The target is a SPOR domain-containing protein from Desulfovibrio, possibly just one domain of it. Its site spans two helices, the loop following the first, and a nearby strand.

Target sequence: MINICGTFHVHIGTFACPKEAQKLASTLVQQGFSASNPAPIHRNGHALWTVRVGSYPNIRQARSVSSSLAEQHPDVRIKPAI

Starting antibody Fv: VH: QVQLQESGPGLVAPSQSLSITCTVSGFSLTDYGVNWVRQPPGKGLEWLGMITVHDLTSYNSALKSRLSISKDNSKSQVFLKMNSLHTDDTARYYCARAADGSREYWGQGTTLTVSS VL: DIVLTQSPASLSASVGETVTITCRASGNIGSALAWYQQKQGKSPQLLVYYASKLEDGVPSRFSGSGSGTQYSLKINSLQPEDFGSYYCQHFYSQPRTFGGGTKLEIK

Numbering is sequential along each chain. Antibody residues are marked heavy or light; all others are the target's. Every structure and outcome here comes from computation, not experiment.

## Mutant 1

Problem: Heavy T52 rests on G32 and F33, heavy D100 hydrogen-bonds to S26, and light F91 touches V29 and A35. How do heavy T52I, heavy D100S and light F91Y fare?

Solution: Predicted affinity is lower. Heavy I52 keeps its neighbors, but the S26 and A35 bonds disappear, perhaps outweighing new backbone bonds nearby.

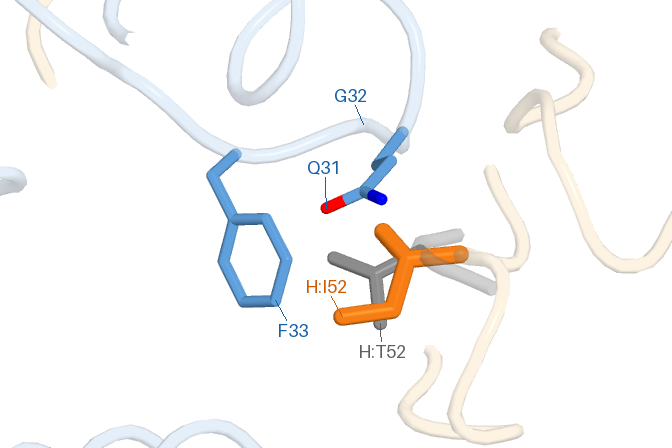
Heavy T52I beside Q31, G32 and F33, with the old side chain gray, the new orange and the target blue. Only one of the repeated predictions is pictured each time, with dashes for its possible hydrogen bonds; the text counts only contacts that most of the models share.

## Mutant 2

Problem: Heavy L56 contacts S64 and V65, light Y92 contacts S36, and light Q94 bonds to S34. What follows from heavy L56F, light Y92L and light Q94S?

Solution: This mutant ranks far worse, with no reliable placement. The shorter serine may fail to reach S34.

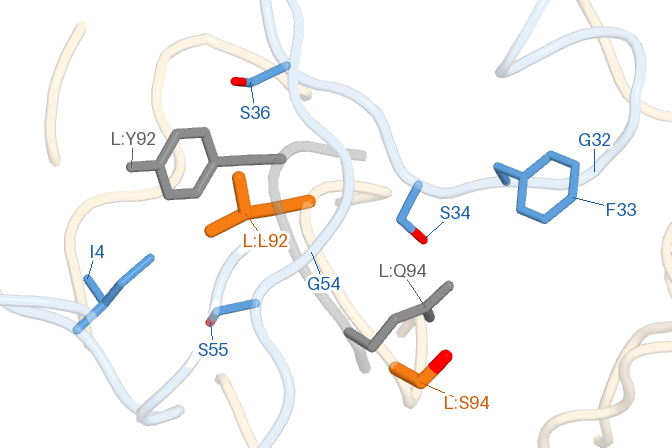
Light Y92L and Q94S near S34 and S36.

## Mutant 3

Problem: Heavy D100 meets S26 and V29, while light A32 grazes A35 and S36. What do heavy D100P and light A32N do?

Solution: They come out ahead in the prediction and enter the parent sequence. Proline lies against V29 and Q30, and asparagine bonds to the backbone of A35 and N37. Nonpolar packing on the helix and an amide by the loop plausibly offset lost light CDR3 contacts.

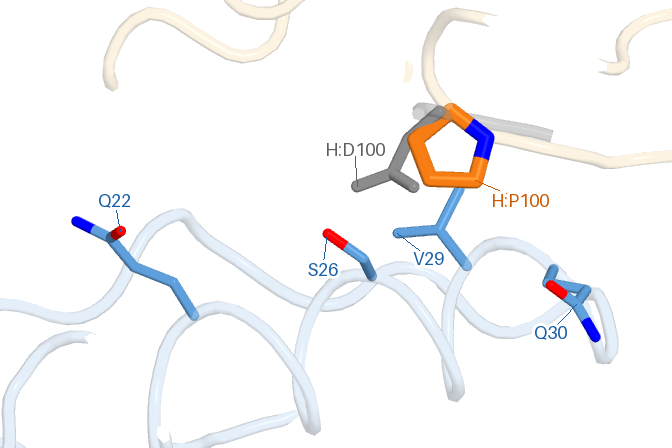
Heavy D100P beside S26, V29 and Q30.

## Mutant 4

Problem: Heavy G33 bonds backbone to backbone with Q30, and light R96 skims V29 and G32–S34. How do heavy G33S and light R96Q compare?

Solution: The pair ranks worse. Serine adds bonds to the Q30 and G32 backbone, while glutamine makes no lasting contact and light N32 releases N37. Extra hydrogen bonds do not guarantee a gain.

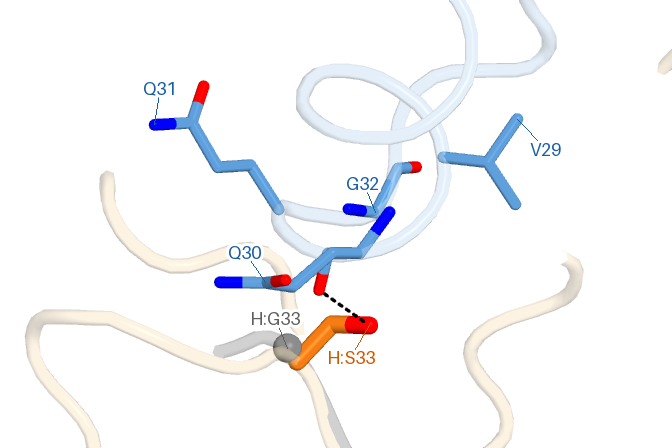
Heavy G33S near Q30, Q31 and G32.

## Mutant 5

Problem: Heavy Y32 and G33 both engage Q30. What happens with heavy Y32N and G33P?

Solution: The change is computed to be unfavorable. The antibody repositions, putting the proline against D75 and R77. Proline lacks a backbone NH, which may undo the Q30 bond.

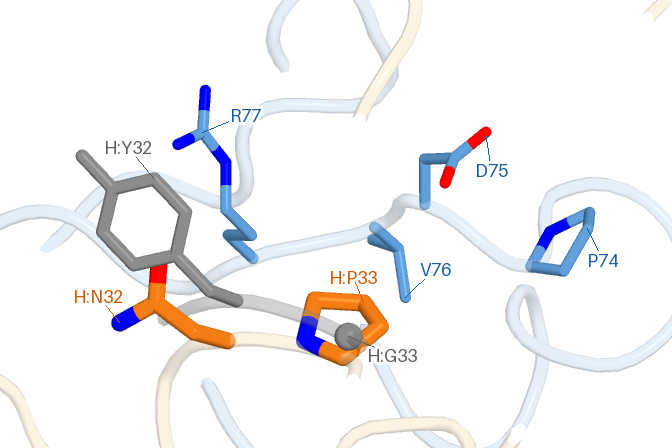
Heavy G33P and Y32N near D75 and R77, with the old binder laid onto the new pose.

## Mutant 6

Problem: Heavy T52 covers G32 and F33, light N32 bonds to A35 and N37, and light R96 brushes the loop. Where do heavy T52S, light N32Y and light R96N rank?

Solution: They fall far behind in the prediction, without a dependable pose. A bulky tyrosine probably cannot reproduce the amide's backbone bonds.

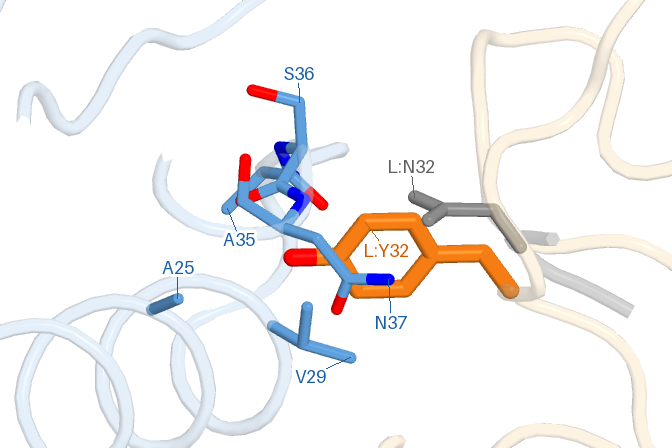
Light N32Y near A35, S36 and N37.

## Mutant 7

Problem: Heavy Y32 leans on Q30; heavy A98 and A99 graze V29 and Q30. What is the effect of heavy Y32E, A98P and A99N?

Solution: Predicted affinity drops. Glutamate still meets Q30, and the other two remain marginal. Light N32 loses its N37 bond as light Y50 gains one to A35, leaving no clear explanation.

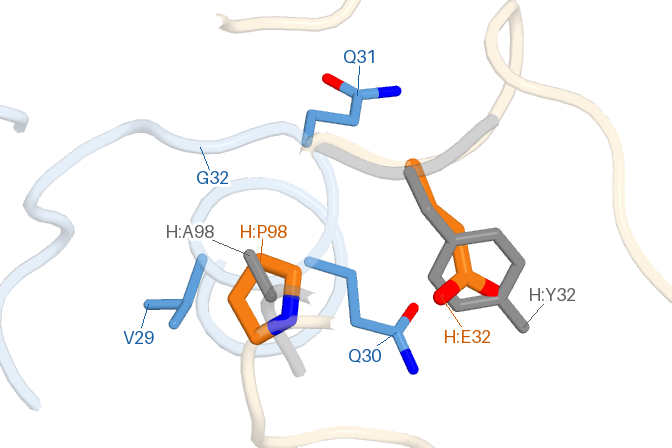
Heavy A98P and Y32E around Q30.

## Mutant 8

Problem: Heavy G33 bonds to Q30, and light S93 sits loosely by S34, G54 and S55. How do heavy G33R and light S93R do?

Solution: They rank much worse, and no trustworthy complex emerges. Arginine may be too large where glycine approaches the target backbone.

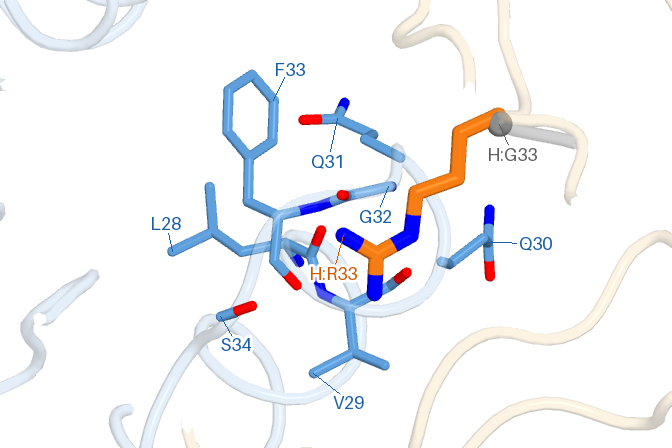
Heavy G33R near Q30–G32, with the variant laid onto the earlier pose.

## Mutant 9

Problem: Heavy V53 holds Q31, heavy P100 contacts V29 and Q30, and light R96 skims the loop. What comes of heavy V53I, heavy P100K and light R96F?

Solution: Predicted affinity is far lower. Isoleucine preserves the Q31 contacts and phenylalanine meets S34, but lysine gives up Q30. Light N32 and Q94 also lose bonds to A35 and S34, suggesting a loosened grip on the loop.

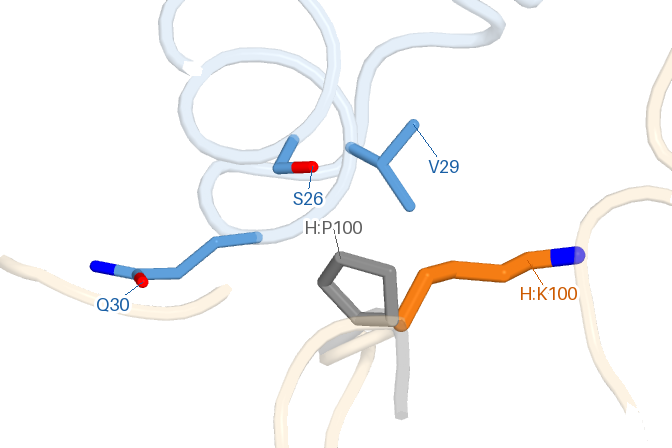
Heavy P100K beside S26, V29 and Q30.

## Mutant 10

Problem: Heavy L56 lies on S64, V65 and S68, light Y50 lies on N37, and light S93 grazes S34. How are heavy L56Y, light Y50L and light S93I judged?

Solution: They are computed to be strongly unfavorable, with the pose uncertain. Both mutants with an aromatic at heavy 56 fare this way, hinting at limited room, though neither isolates that substitution.

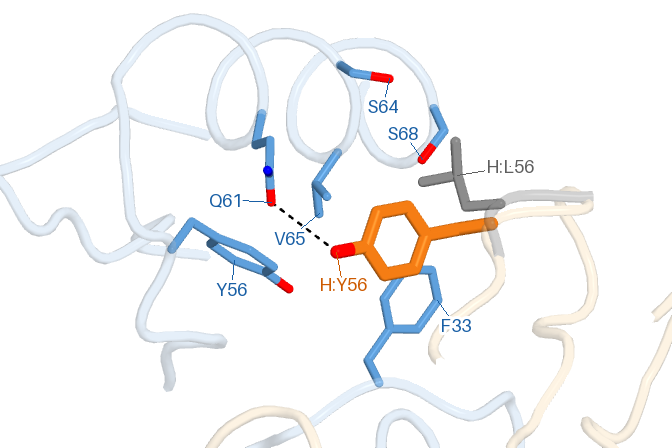
Heavy L56Y near S64, V65 and S68.

## Mutant 11

Problem: Heavy H54 contacts F33 and bonds to S68; light N32 bonds to A35 and N37. What do heavy H54K and light N32V bring?

Solution: This mutant comes out behind in the prediction. Lysine merely rests on S68 and valine on S36, so lost hydrogen bonds and F33 packing are likely costs.

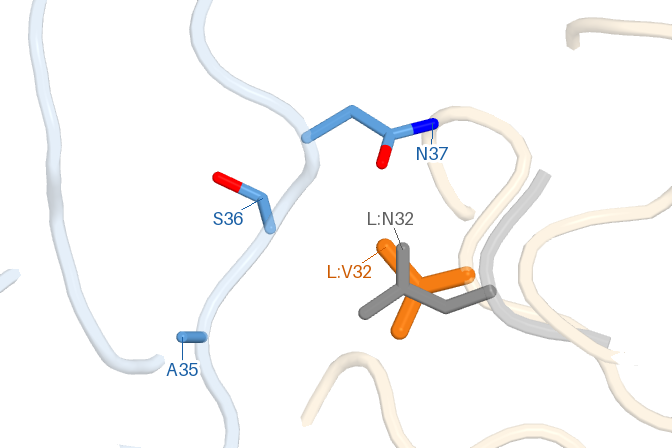
Light N32V beside A35, S36 and N37.

## Mutant 12

Problem: Heavy T52 covers G32 and F33, heavy V53 holds Q31, and heavy A98 skims V29, Q30 and G32. How do heavy T52G, V53A and A98P perform?

Solution: They rank worse. Alanine retains Q31 and proline gains packing against Q30, but glycine leaves F33, probably opening a gap.

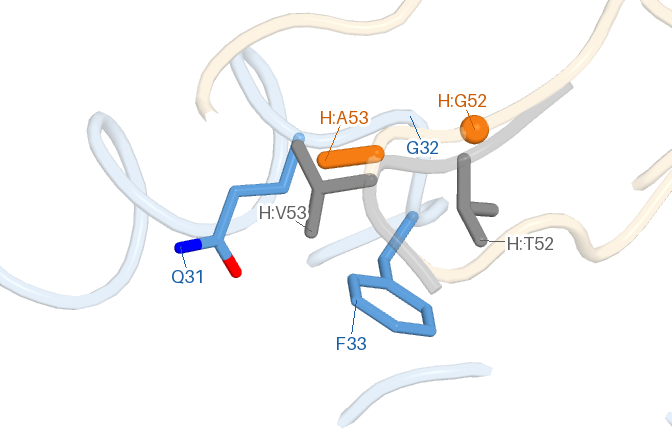
Heavy T52G and V53A beside Q31, G32 and F33.

## Mutant 13

Problem: Heavy G101 and light P95 make no stable target contact, and light S93 grazes S34, G54 and S55. What results from heavy G101Y, light S93D and light P95L?

Solution: Predicted affinity is higher, and all three join the parent sequence. Tyrosine reaches S26, the aspartate's backbone bonds to S34, and leucine stays off the target. Light Y50 settles onto A35 and S36. Broader packing may compensate for bonds lost by light N32 and Q94.

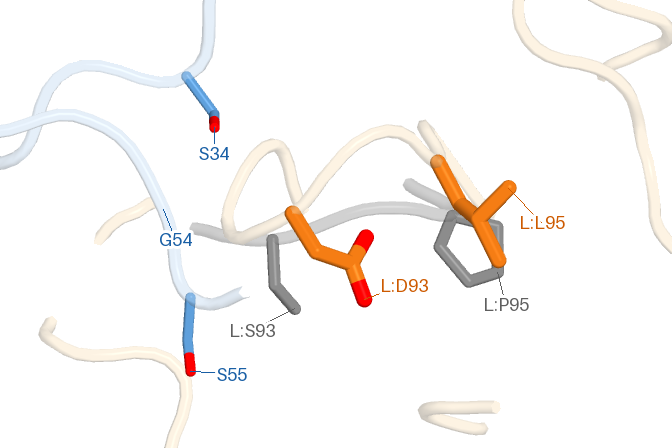
Light S93D and P95L near S34, G54 and S55.

## Mutant 14

Problem: Light E55 has no lasting target contact, while light R96 now bonds to the G32 backbone. How do light E55A and R96L fare?

Solution: The pair is computed to be favorable and is carried forward. Neither new residue steadily touches the target, so the effect may be indirect. Heavy L56 gains F33 and light N32 shifts from A35 to S36, although heavy H54 loses its S68 bond.

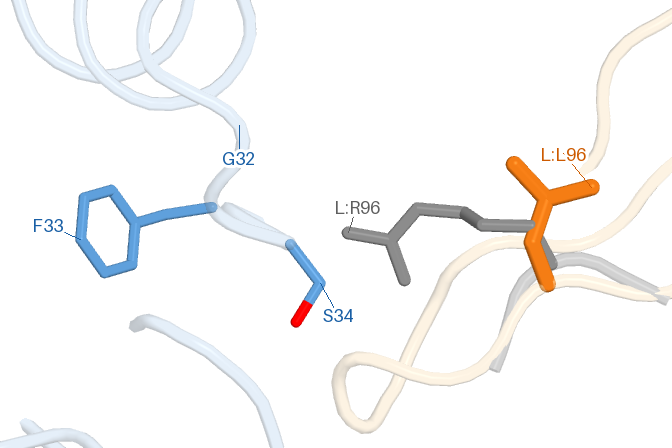
Light R96L near G32, F33 and S34.

## Mutant 15

Problem: Heavy A98 now presses on Q30, and light F91 on G32, F33 and S34. What happens with heavy A98G and light F91T?

Solution: The mutant ranks worse. Both smaller residues only brush the target, and heavy L56 loses F33, suggesting an underfilled interface.

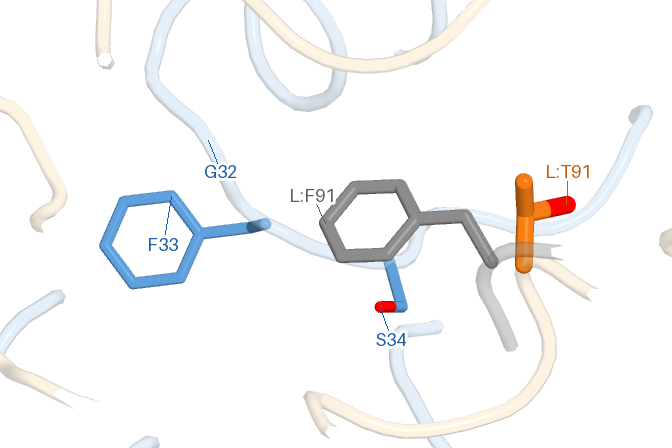
Light F91T beside G32, F33 and S34.

## What the predictions favor

Mutant 14 is the best overall, ranking far above the start with a confidently modelled interface. It carries heavy D100P and G101Y, plus light A32N, E55A, S93D, P95L and R96L.

Final sequence: VH: QVQLQESGPGLVAPSQSLSITCTVSGFSLTDYGVNWVRQPPGKGLEWLGMITVHDLTSYNSALKSRLSISKDNSKSQVFLKMNSLHTDDTARYYCARAAPYSREYWGQGTTLTVSS VL: DIVLTQSPASLSASVGETVTITCRASGNIGSNLAWYQQKQGKSPQLLVYYASKLADGVPSRFSGSGSGTQYSLKINSLQPEDFGSYYCQHFYDQLLTFGGGTKLEIK

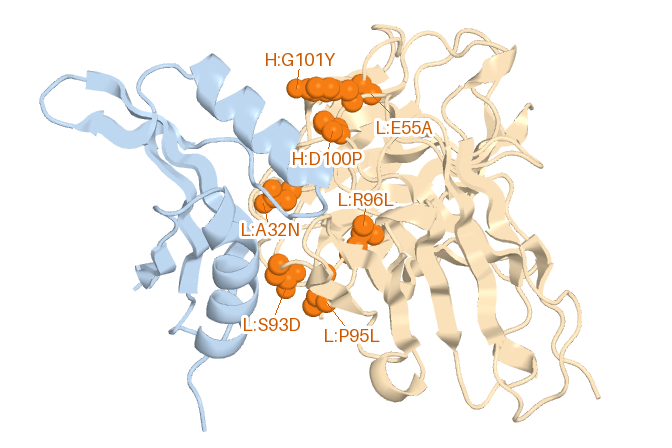
The final complex, target pale blue and binder pale orange, with side chains changed from the start as orange spheres.

Substitutions always came in groups, so individual preferences remain inferences. The predictions favor enclosing the stretch from S26 to N37. Heavy G33 and V53 pair with the backbone of Q30 and Q31, while heavy Y32, A98, P100 and Y101 supply rings and small nonpolar groups against S26 and Q30. F33 favors close packing from heavy T52, H54 and L56 and light F91. S34–N37 favors hydrogen-bonding partners: amides at light 32 and 94, and tyrosine at light 50.

The predictions argue against replacing heavy G33, putting aromatics at heavy 56, swapping light N32 for valine or tyrosine, and shrinking heavy T52 or light F91.